Mutations in a minibinder against a Bacillales thioesterase domain-containing protein

The starting design is an 86-residue minibinder that lays its third and fourth helices across strands and a loop of its target, a thioesterase domain-containing protein from Bacillales. All structures and binding effects described here are computed, and none is measured.

Target sequence: MIRLAERAQATFWGVLGCEVVQANASKATICLDASDRHLNLLGIVHGGVLMSLLDNAMGLVVMLAAPEERTVTANLNTQFLSSSKGGVLLCEAELVHRTARTLTLQAQIKDDSGKLLGLGSGAYRII

Starting design: SGLSPASVRRLREAILKVLLPNVPSFSESDVTLEQLSTGRTAMQFLVRIRRRILAKGELSPKVNDAFGGFADLFVELRREDLEAAQ

Structure prediction before any mutation:
């Protein structure tokens, strides 16, 4: 297989700077070293970066769980719990439920000391 | 790296315990105390090592899962080091 991470480097995944820590068809952990370009005007990690990290991690699990399918994000819910001024962010996603056409996932983001920054859920539809 | 010297040694020992017997091309020189202690974070080192193992076709399911455990350990050690410094 061409590694998913190598193909993804040329896309929004690479623009953000995401890297795979561990991944299989039920769970994945990705990381992002958040630098100044990931911050909002208040100097904290942009909410859109956190949402994108959640979507990327859950999407990675979806691609591994349904490797022959084309899927799209059907919804993404995010709870922003604590702010971060940057540094390493870790996002762990897990497949929770699957039907014939929909995969449902949960994910969480922590900083490198284990502080919970956000929680997310998502549904991904086979098209 | 973000870790104390004791935590760096613990992380290195955990990495070696899994990777030496399970990754044919891997050796102790591929993960030194200096490598884990330098750079921005030990997490970036873990990502780099995983990528190299993957590129050689040696990232078995067992080894792949172990990287999740190394990342969990890094976070635990970082938290412990921060608490000890208070």
């Amino acid at each position: 297989m061409i590694r998913l991470a190598e193909r993804a480097q040329a896309t929004f995944w690479g623009v953000l700077g995401c890297e795979v820590v561990q991944a299989n068809a039920s769970k994945a952990t990705i990381c992002l070293d958040a630098s100044d370009r990931h911050l909002n005007l208040l100097g904290i990690v942009h909410g859109g970066v956190l949402m994108s990290l959640l979507d990327n991690a859950m999407g990675l699990v979806v691609m591994l769980a349904a490797p022959e399918e084309r899927t799209v994000t059907a919804n993404l819910n995010t709870q922003f719990l604590s702010s971060s001024k940057g540094g390493v962010l870790l996002c762990e996603a897990e497949l929770v439920h699957r039907t014939a056409r929909t995969l449902t996932l949960q994910a969480q983001i922590k900083d490198d000391s284990g502080k919970l920054l956000g929680l997310g859920s998502g549904a991904y539809r086979i098209i | 790296s973000g870790l104390s010297p004791a935590s760096v040694r613990r992380l290195r020992e955990a990495i070696l315990k899994v990777l030496l017997p399970n990754v044919p091309s891997f050796s102790e020189s591929d993960v030194t105390l200096e490598q884990l202690s330098t750079g921005r974070t030990a997490m970036q080192f873990l990502v780099r090592i995983r990528r190299r193992i993957l590129a050689k076709g040696e990232l078995s399911p067992k080894v792949n899962d172990a990287f999740g455990g190394f990342a969990d350990l890094f976070v635990e050690l970082r938290r412990e080091d921060l608490e000890a410094a208070q």

On binder helix 3, Arg40 and Gln44 engage target Asp33, Thr41 and Met43 rest against target Val88, Val47 and Arg51 meet target Glu19, and Arg50 hydrogen-bonds to the backbone of target Val21. On helix 4, Asn64 and Asp65 bond to the target stretch from Gln22 to Asn24, while Phe74, Val75 and Arg78 cover the loop around target Asp112. Each step mutates the reference, the best design so far.

In step 1, the binder is changed by Phe67Gln, and a large impairment of binding is predicted. This helix 4 phenylalanine only grazes target Val21 and Gln22, yet with glutamine the binder cannot be placed reliably. The ring may help hold the binder's helices together, and it stays.

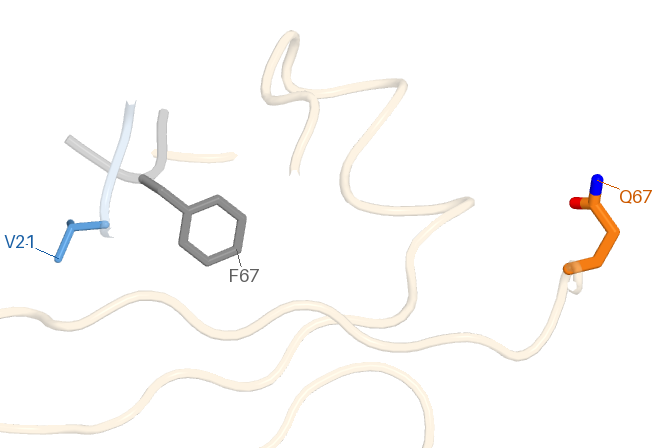
Phe67Gln overlaid on the earlier pose near target Val21, with the old side chain gray, the new one orange and the target blue. In every panel, a dashed line is a polar contact in that particular model; some don't hold up in repeat predictions, and the text doesn't count them.

In step 2, evaluating Met43Val with Leu54Glu suggests better binding. On helix 3, valine keeps methionine's contacts with target Val88 and Leu90 and adds Cys31, a nonpolar patch that plausibly suits a compact hydrophobic side chain. Glu54 brushes target Met1, whereas leucine had no lasting contact. This step cannot divide the credit, and both mutations enter the reference.

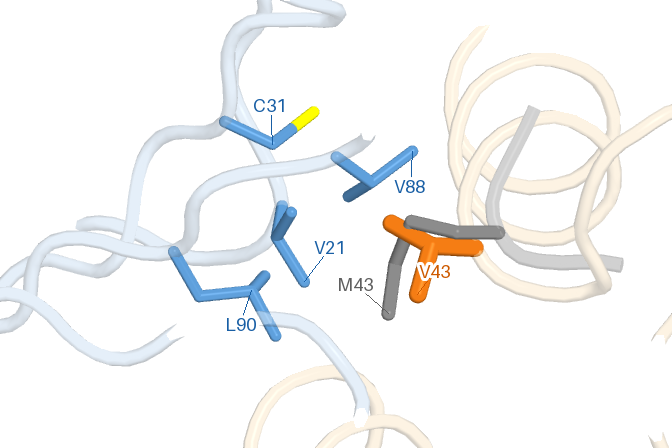
Met43Val with target Val21, Cys31, Val88 and Leu90.

In step 3, Phe74Asn is predicted to bind far more loosely than the reference. The helix 4 ring lay against target Asp112, and the variant has no dependable bound arrangement. A small polar amide probably cannot replace that broad surface, and Phe74 is kept.

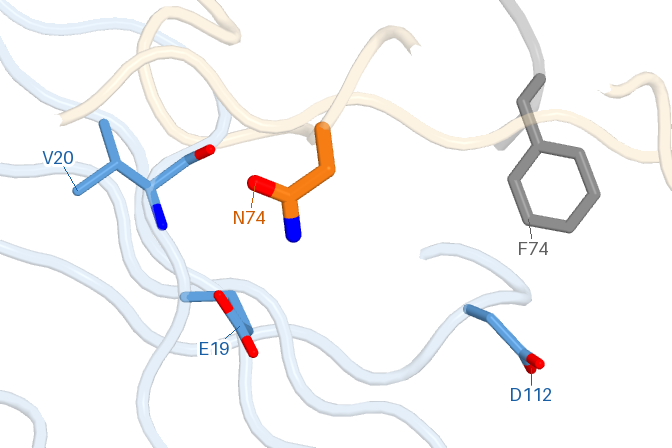
Phe74Asn overlaid on the earlier pose, with target Glu19, Val20 and Asp112.

In step 4, the variant carrying Glu54Ile and Val75Lys shows much poorer computed recognition of the target. Ile54 rests more fully on target Met1 and reaches Ile2. On helix 4, Lys75 trades valine's packing against target Asp112 and Ser113 for a salt bridge with Glu92, and contacts along helix 3 rearrange. Losing the loop contact may outweigh the gains, but neither mutation is tested alone, and both are dropped.

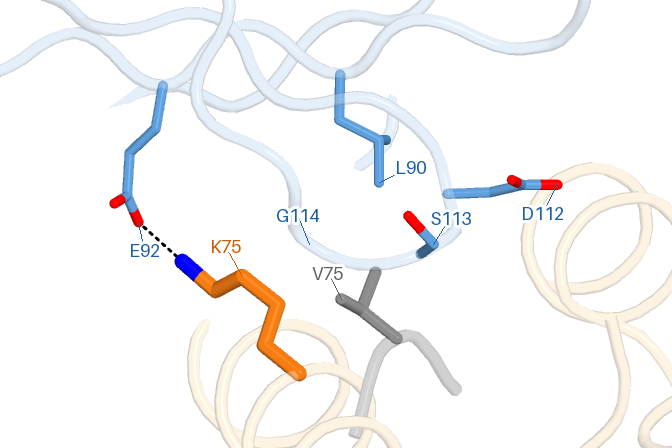
Val75Lys with target Leu90, Glu92, Asp112, Ser113 and Gly114.

Step 5 puts Gln44Arg on the binder, and predicted binding falls sharply. The helix 3 glutamine hydrogen-bonded to target Asp33. Arginine could in principle pair with that acid, but no convincing complex emerges, perhaps because it crowds binder Arg40. Gln44 remains.

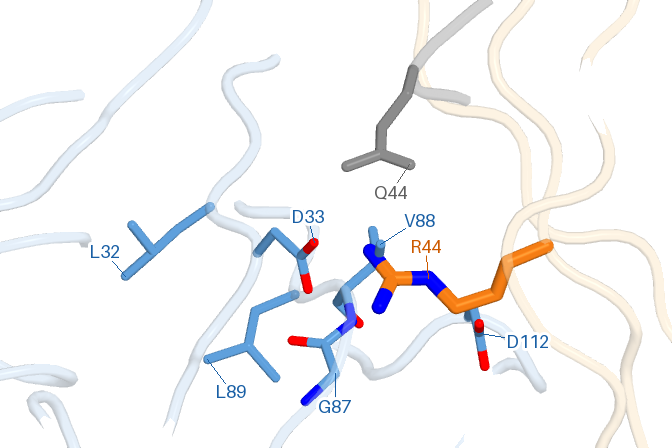
Gln44Arg overlaid on the earlier pose, with target residues including Asp33 and Val88.

Step 6 examines Arg51Tyr with Phe67Tyr, and the prediction is greatly reduced binding. Tyr51 lacks the charge that paired arginine with target Glu19, while Tyr67 adds a hydroxyl to the ring that sat near target Val21 and Gln22. The binder's placement becomes uncertain, either mutation could be responsible, and neither is kept.

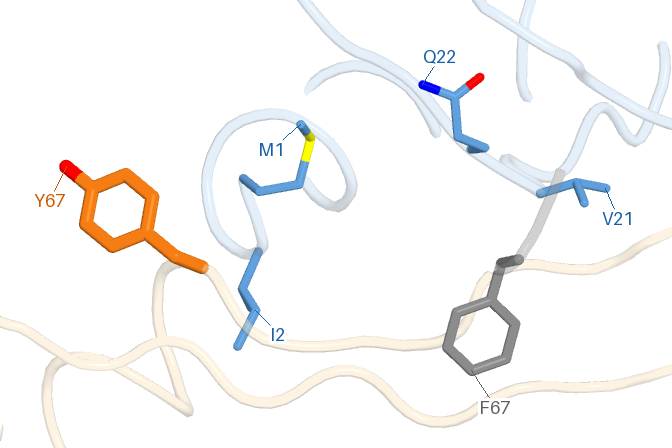
Phe67Tyr overlaid on the earlier pose, with target Met1, Ile2, Val21 and Gln22.

In step 7, the binder is changed by Asn64Asp, and enhanced binding is predicted. This helix 4 position keeps its hydrogen bond to the backbone of target Ala23 and now also touches and bonds to Gln22. Binder Asp65 leaves target Gln22 and Asn24 for a salt bridge with Lys27. The rearranged polar network appears to outweigh a new approach of like charges, binder Asp72 and target Glu92. Asp64 joins the reference.

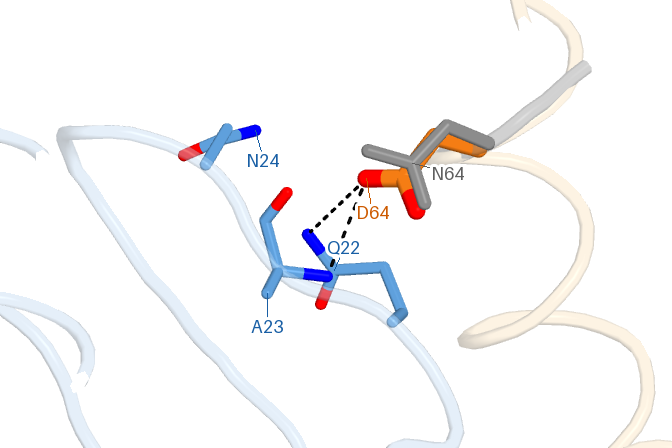
Asn64Asp with target Gln22, Ala23 and Asn24.

In step 8, evaluating the reversion Glu54Leu suggests far poorer binding. Glu54 has no persistent target contact in this reference, so contacts do not explain why leucine leaves the complex unsettled. A polar side chain may suit this apparently exposed site, and Glu54 stays.

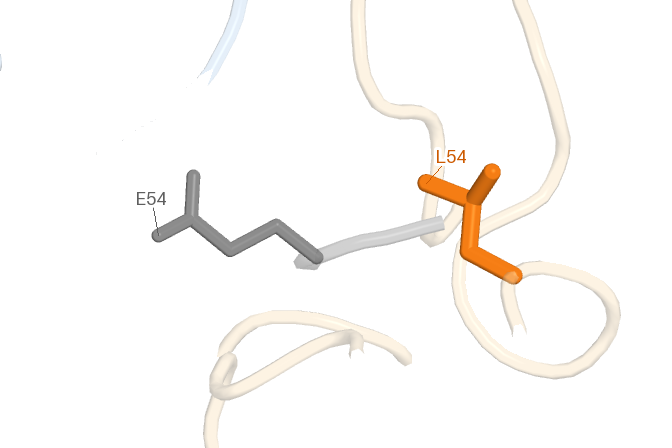
Glu54Leu overlaid on the earlier pose, with no target residue close enough to draw.

In step 9, Gln44Asn is expected to bind much more loosely than the reference. Asparagine keeps the amide that bonded to target Asp33 but is one methylene shorter, and no reliable placement results. Since arginine also fared badly, glutamine's size and shape may matter, and it is retained.

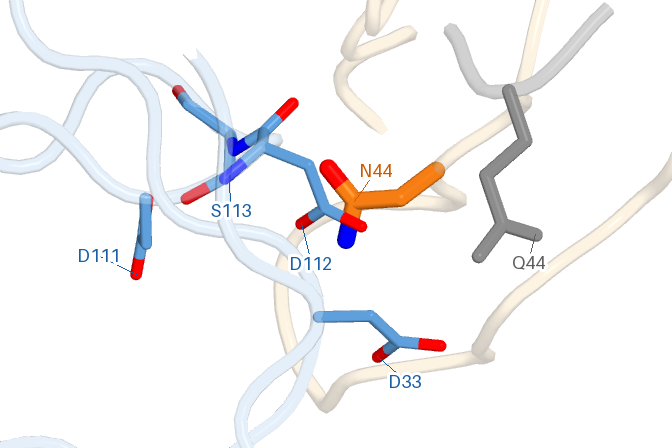
Gln44Asn overlaid on the earlier pose, with target Asp33, Asp111, Asp112 and Ser113.

In step 10, the variant carrying Ala55Leu and Leu82Arg leaves predicted recognition about the same. On helix 3, Leu55 reaches target Ile2, where alanine had no stable contact, and on helix 4, Arg82 firms up a marginal contact with target Ser113. Binder Arg50 gains target Gln22 but loses its backbone bond to Val21, while binder Thr41 and Gln44 lose their contacts with target Val88 and Asp33. Gains and losses may cancel, and the reference is unchanged.

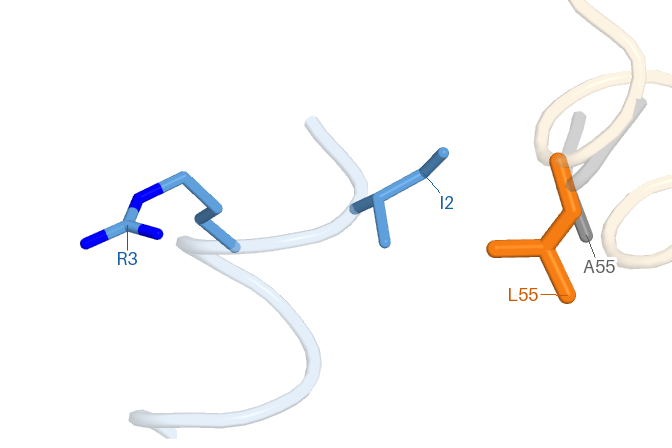
Ala55Leu with target Ile2 and Arg3.

Step 11 puts Arg78Tyr and Arg79His on the binder, and modelled binding drops steeply. On helix 4, Arg78 lay against target Asp112 and Ser113, and Arg79 bonded to the backbone of that serine. The variant yields no trustworthy complex. Long, positive side chains plausibly suit this acidic loop, although the two effects are not separated. Both arginines stay.

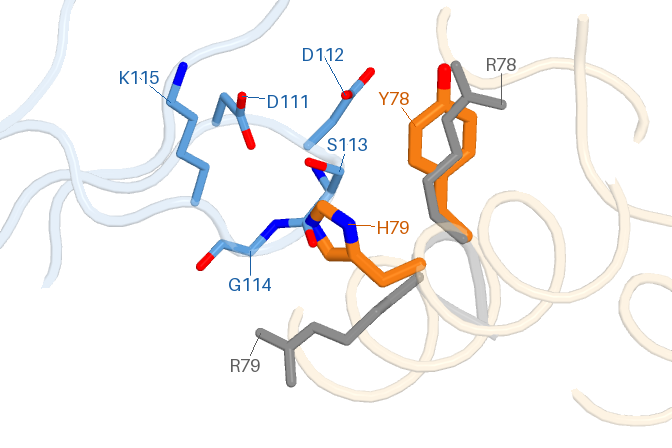
Arg78Tyr and Arg79His overlaid on the earlier pose, with target Asp111 through Lys115.

Step 12 examines Arg40Tyr with Arg79Leu, and the prediction is much weaker binding. The mutations remove the groups behind a salt bridge to target Asp33 and the backbone bond to target Ser113, and the binder has no well-defined position. Either loss could matter, and the pair is discarded.

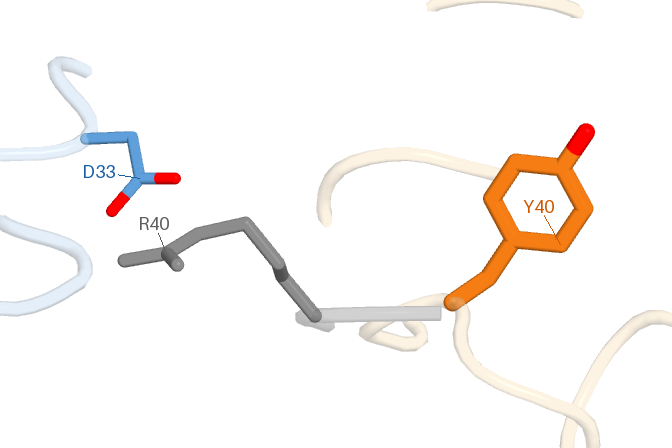
Arg40Tyr overlaid on the earlier pose, with target Asp33.

In step 13, the binder is changed by Ala71Ile, and severe impairment is predicted. The helix 4 alanine only skims target Val21, and isoleucine gives no credible bound arrangement. There may be too little room for a larger side chain, and Ala71 remains.

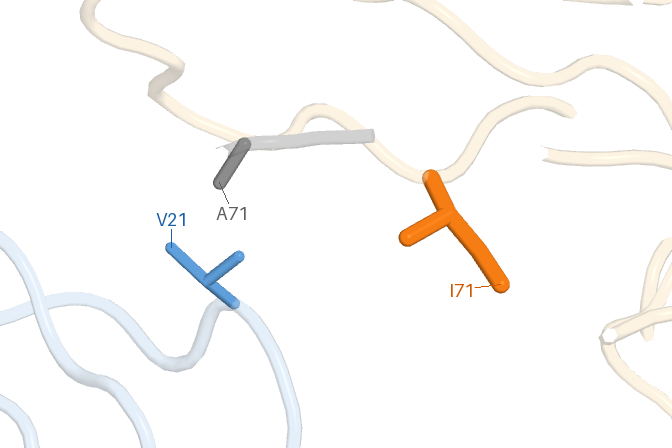
Ala71Ile overlaid on the earlier pose, with target Val21.

In step 14, evaluating Val47Asn suggests much poorer binding. The helix 3 valine sat against target Glu19, and the variant cannot be positioned with confidence. Burying an amide without suitable partners would be costly, which may be the reason. Val47 is kept.

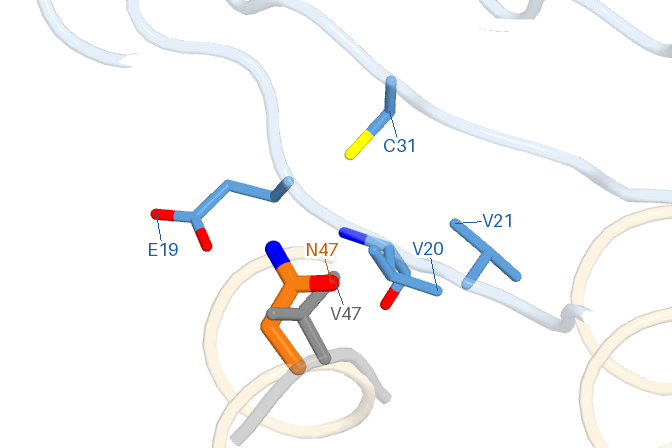
Val47Asn overlaid on the earlier pose, with target Glu19, Val20, Val21 and Cys31.

In step 15, Gly39Ala is predicted to bind more tightly than the reference. Glycine had no consistent contact, whereas the new methyl group on helix 3 meets target Val88 and Asp112. It probably fills a small gap and may also steady the helix. Binder Thr41, Gln44 and Arg50 change contacts just as in step 10, so the bond from Gln44 to target Asp33 seems dispensable and cannot fully explain steps 5 and 9. Ala39 enters the reference.

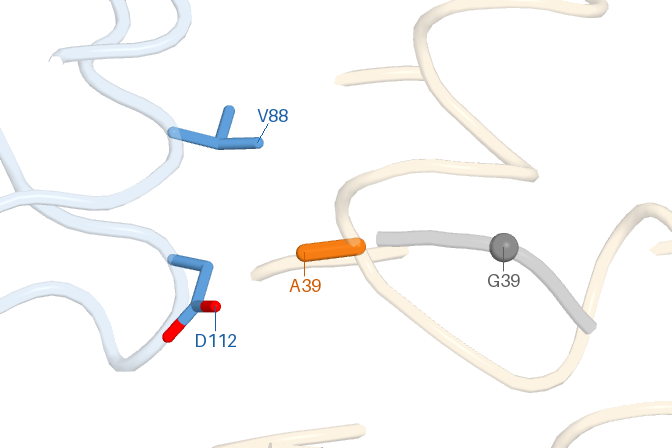
Gly39Ala with target Val88 and Asp112, the old binder overlaid on the new pose.

In step 16, the Glu54Gln variant leaves computed recognition essentially intact. Glutamine rests on target Met1, which glutamate only brushes in this reference. Taken with the leucine result, this suggests that polarity matters more here than charge. The reference keeps Glu54.

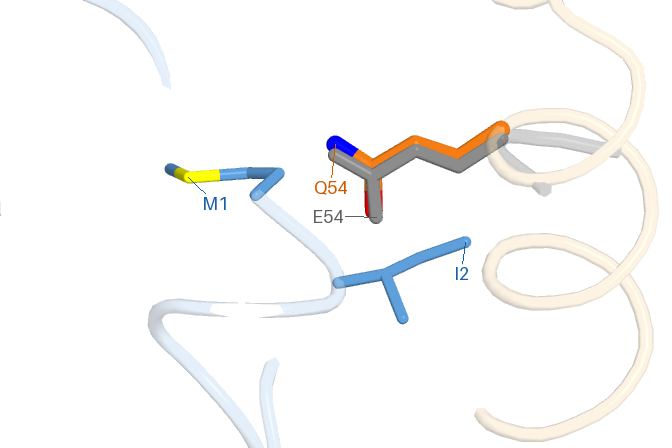
Glu54Gln with target Met1 and Ile2.

Step 17 puts Ala71Arg on the binder, and predicted binding falls far below the reference. In place of alanine's light touch on target Val21, arginine contacts Leu90, hydrogen-bonds to Thr29 and forms a salt bridge with Glu92. The hydrogen bond to target Gln22 passes from binder Asp64 to Asp65. The added contacts do not account for the loss, but as with isoleucine, bulk may disturb how helix 4 sits. Ala71 stays.

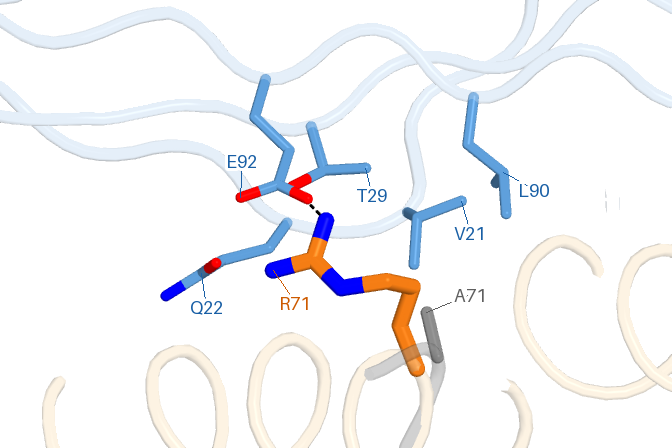
Ala71Arg with target Val21, Gln22, Thr29, Leu90 and Glu92.

The best design overall is that of step 15, carrying Gly39Ala, Met43Val, Leu54Glu and Asn64Asp. It is predicted to bind far better than the start, and its interface is modelled with confidence.

Final design: SGLSPASVRRLREAILKVLLPNVPSFSESDVTLEQLSTARTAVQFLVRIRRRIEAKGELSPKVDDAFGGFADLFVELRREDLEAAQ

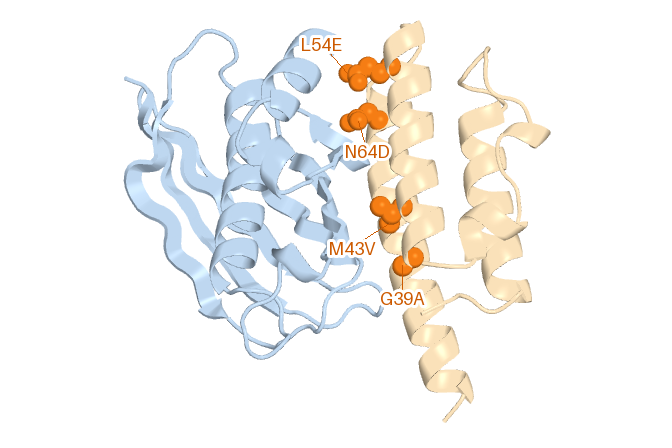
The whole final complex, with the target pale blue, the binder pale orange and the side chains that differ from the start as orange spheres.

On binder helix 3, the predictions favor compact nonpolar residues: Ala39 against target Val88 and Asp112, Val47 against target Glu19 and, though never tested alone, Val43 against target Cys31 and Val88. Flanking these, binder Arg40 and Arg51 pair with target Asp33 and Glu19, while position 44 does best as glutamine and position 54 as a polar residue. On helix 4, they favor acidic residues at 64 and 65 facing target Gln22 and Lys27, phenylalanines at 67 and 74, and a small residue at 71. Binder Val75, Arg78 and Arg79 appear worth keeping beside the target's Asp112 loop, although they, like Arg40 and Arg51, were changed only in paired mutations. The predictions disfavor amides at binder positions 47, 67 and 74, leucine at 54, and bulk at 71, even when that bulk brings a new salt bridge.